A valine on a β-strand of the target, an insect dihydrofolate reductase, marks this site: it lies under the aromatic tip of the starting nanobody's CDR2, in a hydrophobic patch bordered by glutamates. All the structures and outcomes here are computed predictions, and none has been tested at the bench.

Target sequence: MKKFSLIVAVCANGGIGIKGDLPWRLRQELKYFSRMTKKIQDSGKRNAIIMGRKTYFGVPESKRPLPERLNIILTRDPSANAYPSEVMVCTSMQEALKKLDEAPLVNEIENVWIVGGNAVYKEAMQSDRCHRIYLTEIKETFECDAFFPEITSDFQLVKNDDDVPEDIQEENGIQYQYRIYEKVPK

Starting nanobody: EVQLVESGGGLVQAGGSLRLSCAASGFSVRGAPMGWYRQAPGKQRVVVASITFFKTTYYPDSVKGRFTISRDNAKNTVYLQMNSLKPEDTAVYYCAKIVKRRGIDSFHWGQGTQVTVSS

A model of the two together, with the target as the first chain:
């Protein structure tokens, strides 16, 4: 059964969004998101990204679906919106994961990433399939109406991967730091 | 409107313990960095504990191991447990909501509660 990881940027007050958009503009952090979610070892495969409907439509129209990755959208009402044919629409995380474990996707998808929003992150963090949270800690307070779930004691801060910087990053006067949390088996 | 109301201060003998409470309104304590600060007469207000959204805590060496910050999200309240109190801990203690901008902190303060540690 495939495991997955979460990727998220969270500001000092726990926020992840405002009115369907990011509260910040951090170009290098977006490049990090793109690099990590695209990263594969087998050039014959690609990664999948799982997100809620609101997160998907929060991506600018000219940039969705996100390229080079299978976009999997979770919605209880697939007929309420139009989706490009290359997008996979599922009514639940359980449906999405079942399809990812079955042919042909089991042979085509290398890594699975959870990319938001709050409800999807919360369900993912409670799953036995959850491996890691790749969390960008943004060291500034922003006005937000969407927030990341509480990081529970199931998760332990671990050393960053070799290709993830340990030091504090800065863009436009905003400091941020890459963190990796790993779900402990218990 | 952000309001912070401290309570639990008082007179205590050296070596004793106190638990301070900070009841918050106008925001959720879960969603903000929070701290406890103290100010002795004639001195600057200084941090004694802080806690982030990520539950990362900070304590200066002068209180580390003796003071513990925590929060109860259901009661929207932040606590400071103070153990092994010393006369030099005598101060007015303030709860703060911390706002971080470009490496500079600003604060919403409570009114403070007096802690006096007698020898």
């Amino acid at each position: 059964m495939k495991k997955f990881s979460l990727i998220v940027a969270v500001c000092a007050n726990g926020g992840i969004g405002i009115k369907g958009d990011l509260p910040w503009r951090l170009r290098q952090e977006l490049k990090y998101f793109s690099r990590m979610t695209k990263k594969i070892q087998d050039s014959g495969k690609r990664n999948a990204i799982i997100m809620g409907r609101k997160t998907y439509f929060g991506v600018p129209e000219s940039k969705r679906p996100l390229p080079e990755r299978l976009n999997i959208i979770l919605t209880r009402d697939p007929s309420a919106n139009a989706y490009p044919s290359e997008v996979m629409v599922c009514t639940s995380m359980q449906e999405a994961l079942k399809k990812l474990d079955e042919a042909p996707l089991v042979n085509e998808i290398e890594n699975v990433w959870i990319v938001g929003g709050n409800a999807v992150y919360k369900e993912a963090m409670q799953s036995d399939r959850c491996h890691r949270i790749y969390l960008t800690e943004i060291k500034e307070t922003f006005e937000c109406d969407a927030f990341f779930p509480e990081i529970t004691s199931d998760f332990q801060l671990v050393k960053n991967d070799d290709d993830v910087p340990e030091d504090i990053q800065e863009e436009n006067g905003i400091q941020y730091q890459y963190r990796i949390y790993e779900k402990v088996p218990k | 409107e952000v309001q912070l109301v401290e309570s639990g201060g008082g007179l205590v003998q050296a070596g004793g313990s106190l638990r301070l409470s900070c009841a918050a309104s106008g925001f959720s304590v879960r969603g903000a960095p929070m701290g406890w600060y103290r100010q002795a007469p004639g001195k600057q207000r200084v941090v004694v504990a802080s806690i982030t959204f990520f539950k990362t805590t900070y304590y200066p060496d002068s209180v580390k191991g003796r003071f513990t910050i925590s929060r109860d999200n259901a009661k929207n309240t932040v606590y400071l447990q103070m153990n092994s109190l010393k006369p030099e801990d005598t101060a007015v203690y303030y709860c703060a909501k911390i706002v971080k901008r470009r490496g500079i902190d600003s604060f919403h303060w409570g009114q403070g509660t007096q802690v006096t540690v007698s020898s």

Numbering is sequential along each chain and follows no antibody scheme. That valine is V10. In the binder's CDR2, F53 rests on the target's V10, G14 and F148, F54 covers V10, L135 and E137, and K55 forms a salt bridge with E150. From CDR1, R30 hydrogen-bonds to the backbone of target F148, and P33 sits against A12. CDR3 runs along a target loop, with the binder's V99 against T141 and the backbones of K100 and R102 bonded to T141 and E140, respectively. R102 also reaches the backbone of target N172. Each mutant is compared with the parent, meaning the best design up to that point.

G31N, in CDR1, is predicted to improve binding greatly. The glycine only grazes target N13, whereas the asparagine lies against the ring of target F147. The likely gain is that a side chain now covers aromatic surface that glycine cannot reach, and the loop may also be less flexible. This mutant becomes the parent.

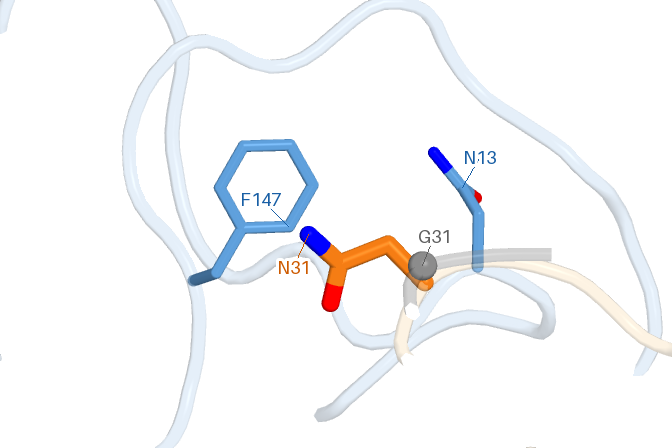
G31N beside target N13 and F147, with the old side chain in gray, the new one in orange and the target's residues in blue. In every panel, a dashed line is a polar contact in that particular model; some don't hold up in repeat predictions, and the text doesn't count them.

With N31M, computed binding goes down. Methionine still meets target F147, and the binder's R30 picks up a contact with E150, so simply touching the ring is not enough. A long, flexible side chain may fit this spot less well than a compact one. N31 stays.

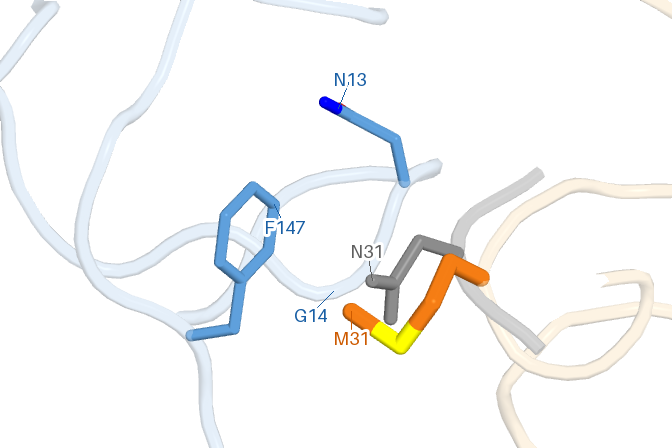
N31M with target N13, G14 and F147.

N31S also scores below the parent. Serine keeps the contact with target F147 but, being smaller, presumably covers less of it. Together with methionine, this suggests a preference for intermediate size, and the asparagine is retained.

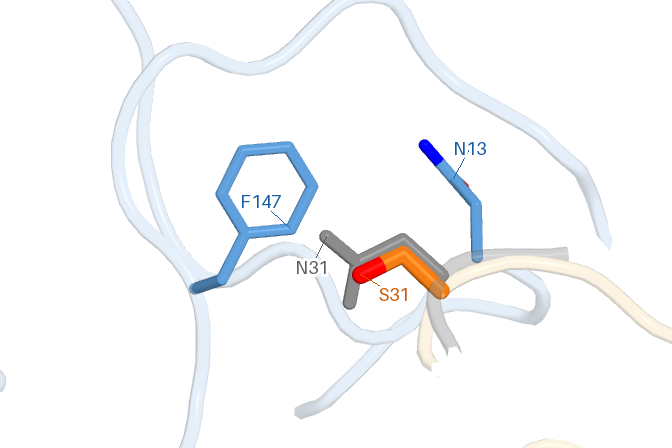
N31S next to target N13 and F147.

S28T, earlier in CDR1, is predicted to be neutral. Neither serine nor threonine makes a lasting contact with the target, so the added methyl group has nothing to bury itself against. The change is not carried forward.

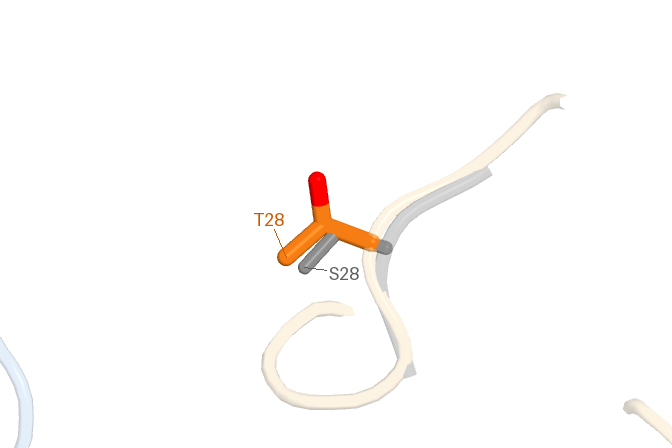
S28T, with no target residue near enough to be drawn.

In CDR3, K100T leaves computed binding about where it is. Lysine and threonine make the same hydrogen bonds to target T141, including a backbone-to-backbone pairing. The binder supplies these through its main chain, which probably explains why it can do without the long, charged side chain. The parent keeps K100.

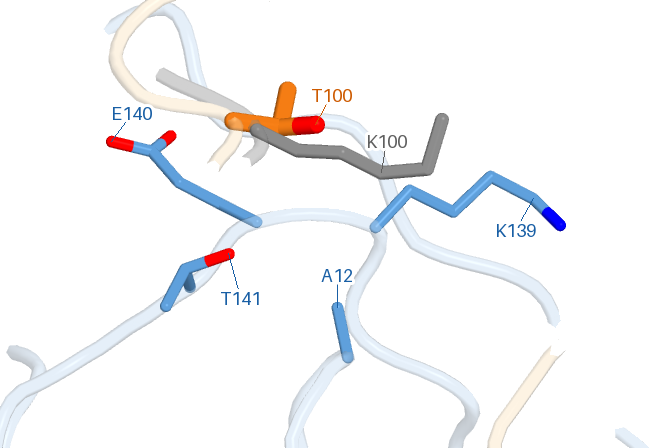
K100T with target A12, K139, E140 and T141.

R102Y scores level with the parent. In this parent the CDR3 arginine only brushes target E140, while the tyrosine bonds to it through its backbone, and binder R30 gains a contact with E150. These additions bring no evident benefit, so R102 remains.

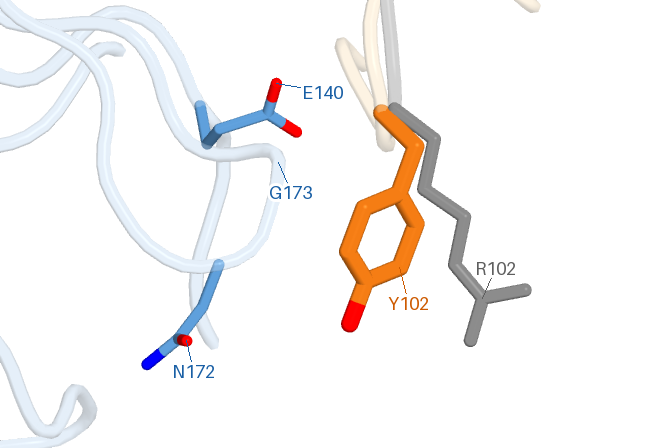
R102Y near target E140, N172 and G173.

T52D, in CDR2, is predicted to stabilize the complex. The threonine has no consistent partner on the target, and the aspartate ends up close to target E137. Neighboring negative charges would ordinarily repel, so the contacts do not explain this result. One possibility is that aspartate helps shape the turn carrying the binder's F53 and F54, as it often does in short loops. D52 joins N31 in the parent.

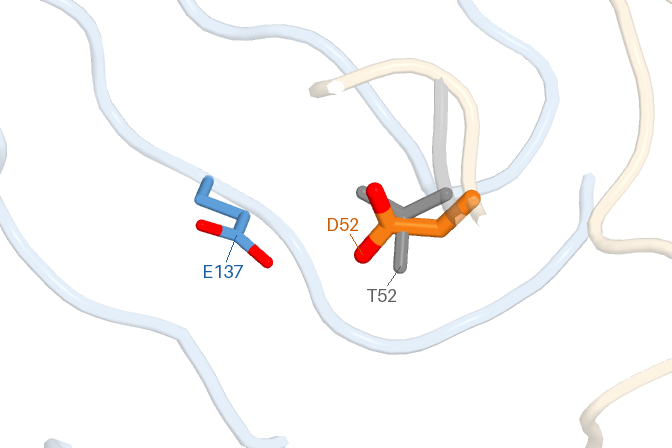
T52D beside target E137.

Computed binding goes up sharply with P33V. The CDR1 proline touches target A12, while valine spans both A12 and T141, linking separate loops of the site. The neighbors adjust too: binder F53 gains a backbone-to-backbone hydrogen bond with A12 and a contact with I151, and binder R101 settles against T141. In exchange, the binder's V99 eases off T141 and R102 loses its bond to N172.

Valine's branched hydrophobic side chain seems to fit the space well, and removing the proline ring may let the surrounding loops seat better. This mutant cannot separate those effects. V33 is carried forward with N31 and D52.

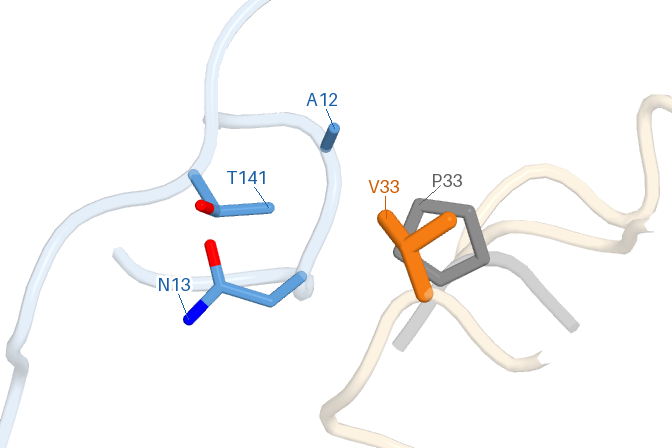
P33V with target A12, N13 and T141.

D52L is predicted to be strongly deleterious. Leucine removes the like-charge pairing with target E137 and leans on A12, which looks attractive on paper. However, binder F54 gives up I151 for contacts with C11 and A12, K55 bonds to the backbone of I151, and R101 loses its packing against T141. A bulky hydrophobic residue here probably pushes CDR2 into a poorer position, despite the new contacts. The parent keeps D52.

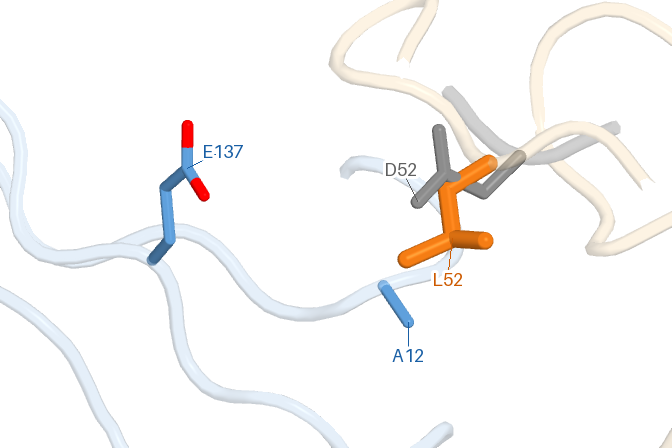
D52L next to target A12 and E137.

R102S makes no appreciable difference to predicted binding. Serine preserves the backbone hydrogen bond to target E140, so the arginine's charge seems dispensable even beside a glutamate. That agrees with the tyrosine result, and the parent is unchanged.

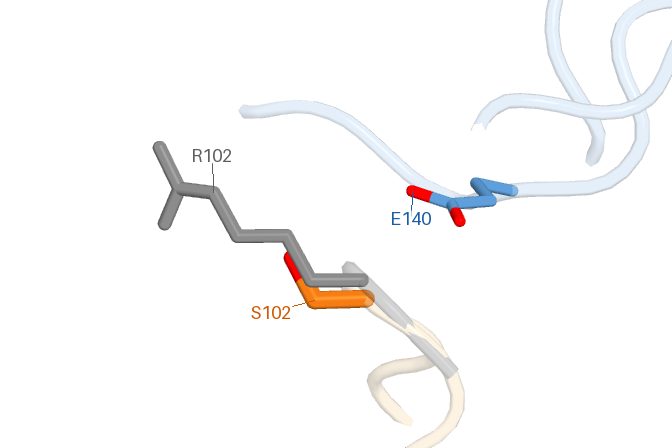
R102S beside target E140.

Back in CDR1, N31V scores about the same as the parent. Valine rests on target F147 just as asparagine does, which suggests that the amide is not essential. Both are compact, branched side chains, larger than serine and shorter than methionine, so shape may matter more than polarity, although those two were tried in an earlier parent. N31 is kept.

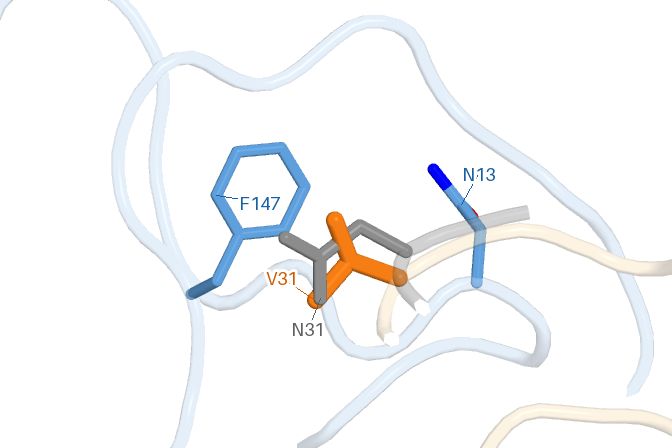
N31V with target N13 and F147.

Next door, R30V is predicted to be neutral. The arginine's hydrogen bond to the backbone of target F148 disappears, and valine makes only glancing contact with N13. Meanwhile, binder F53 extends onto P149 and E150, and the binder's framework residue N73 hydrogen-bonds to E150. These gains may offset the loss, or the original bond may be worth little. R30 stays.

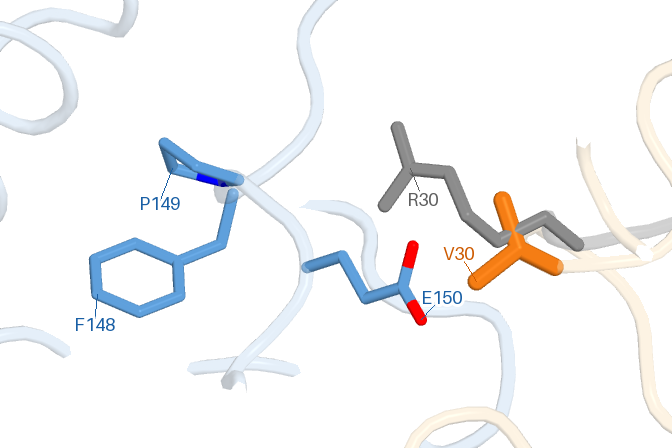
R30V near target F148, P149 and E150.

F53M is predicted to impair binding severely. Methionine keeps the backbone bond to target A12 and still touches V10, N13, G14 and F148, but it does not reach I151. Binder F54 also loses I151 while gaining C11, the salt bridge from K55 to target E150 breaks, and D52 is no longer close to E137. The broad, rigid ring probably both fills this patch and holds the rest of CDR2 in place, which a flexible chain does poorly even though it is hydrophobic. F53 is retained.

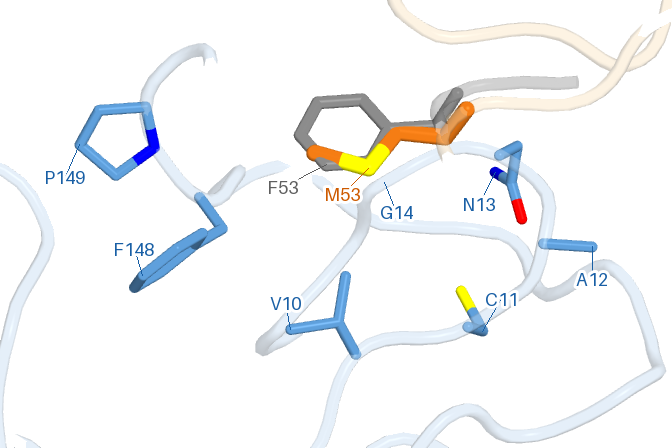
F53M among target V10, C11, A12, N13, G14, F148 and P149.

With K100R, computed binding is essentially unchanged. The main-chain hydrogen bonds to target T141 persist, although neighboring binder R101 no longer lies against that threonine. Lysine, threonine and arginine all serve here, as expected for a position that works through its backbone. The change is not adopted.

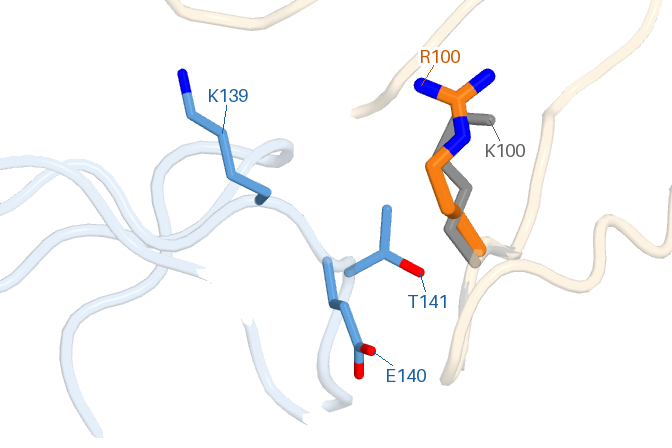
K100R with target K139, E140 and T141.

V99E, also in CDR3, scores on a par with the parent. The valine by now has only marginal contact with target T141, and glutamate does no more. Binder R101 again loses its packing on T141, at no apparent cost. Position 99 seems peripheral enough to accept a charge, and the parent keeps its valine.

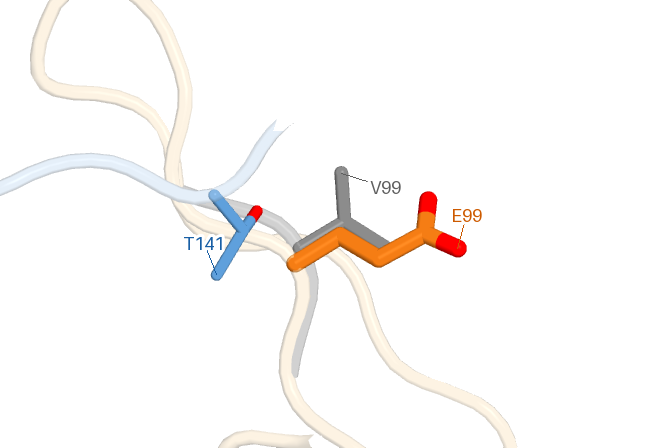
V99E beside target T141.

G103S is predicted neither to stabilize nor to destabilize the complex. Glycine and serine both just skim target E140, so a small side chain at this edge of CDR3 appears to find nothing to grip or collide with. G103 remains.

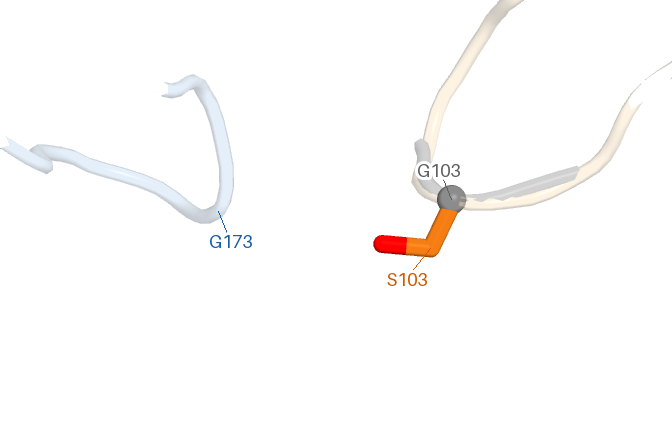
G103S near target G173.

D52A is predicted to destabilize the complex. Alanine removes the negative charge near target E137 and scarcely reaches A12. As with leucine, binder F54 trades I151 for C11 and A12, and K55 bonds to the I151 backbone, here also losing its salt bridge with E150. Because a small and a large nonpolar residue produce a similar shift, bulk alone is unlikely to be the cause. Aspartate more plausibly supports a favorable CDR2 arrangement, and it stays.

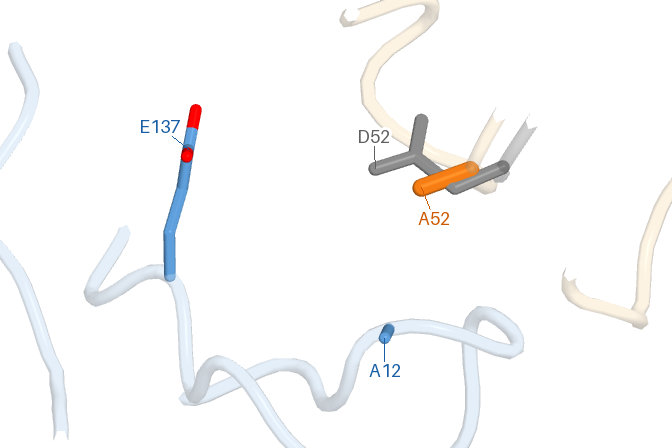
D52A with target A12 and E137.

The best design overall therefore carries G31N, P33V and T52D. It scores far above the starting nanobody in predicted binding, and its interface is modelled with confidence.

Final sequence: EVQLVESGGGLVQAGGSLRLSCAASGFSVRNAVMGWYRQAPGKQRVVVASIDFFKTTYYPDSVKGRFTISRDNAKNTVYLQMNSLKPEDTAVYYCAKIVKRRGIDSFHWGQGTQVTVSS

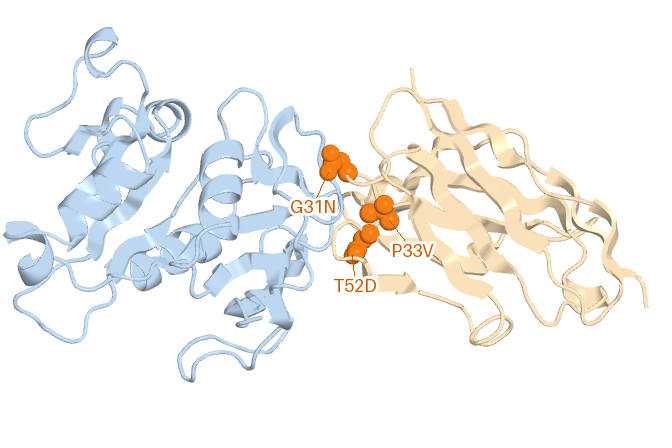
The final complex, with the target in pale blue, the binder in pale orange and the side chains from G31N, P33V and T52D as orange spheres.

What the predictions favor against this target is an aromatic CDR2 tip on the hydrophobic patch around V10. Binder F53 covers that patch out to F148 and I151 and pairs with the backbone of A12. F54 extends the coverage to L135, and K55 forms a salt bridge with E150, though neither binder residue is varied here. Just before the tip, position 52 does best with aspartate among the residues tried, despite the nearby target E137. In CDR1, the models prefer valine over proline at 33, bridging target A12 and T141, and a compact, medium-sized residue such as asparagine or valine at 31, against target F147.

CDR3 holds the target's E140 and T141 largely through the backbone at positions 100 and 102. Binder R101, also unvaried, adds a salt bridge to E140 and contacts with T141 and F142. Binder positions 28, 30, 99, 100, 102 and 103 tolerate the single changes tried without a predicted gain. The changes to avoid, by these predictions, are replacing the ring at 53 with a flexible chain, putting a nonpolar residue at 52, especially a bulky one, and making position 31 either very small or long.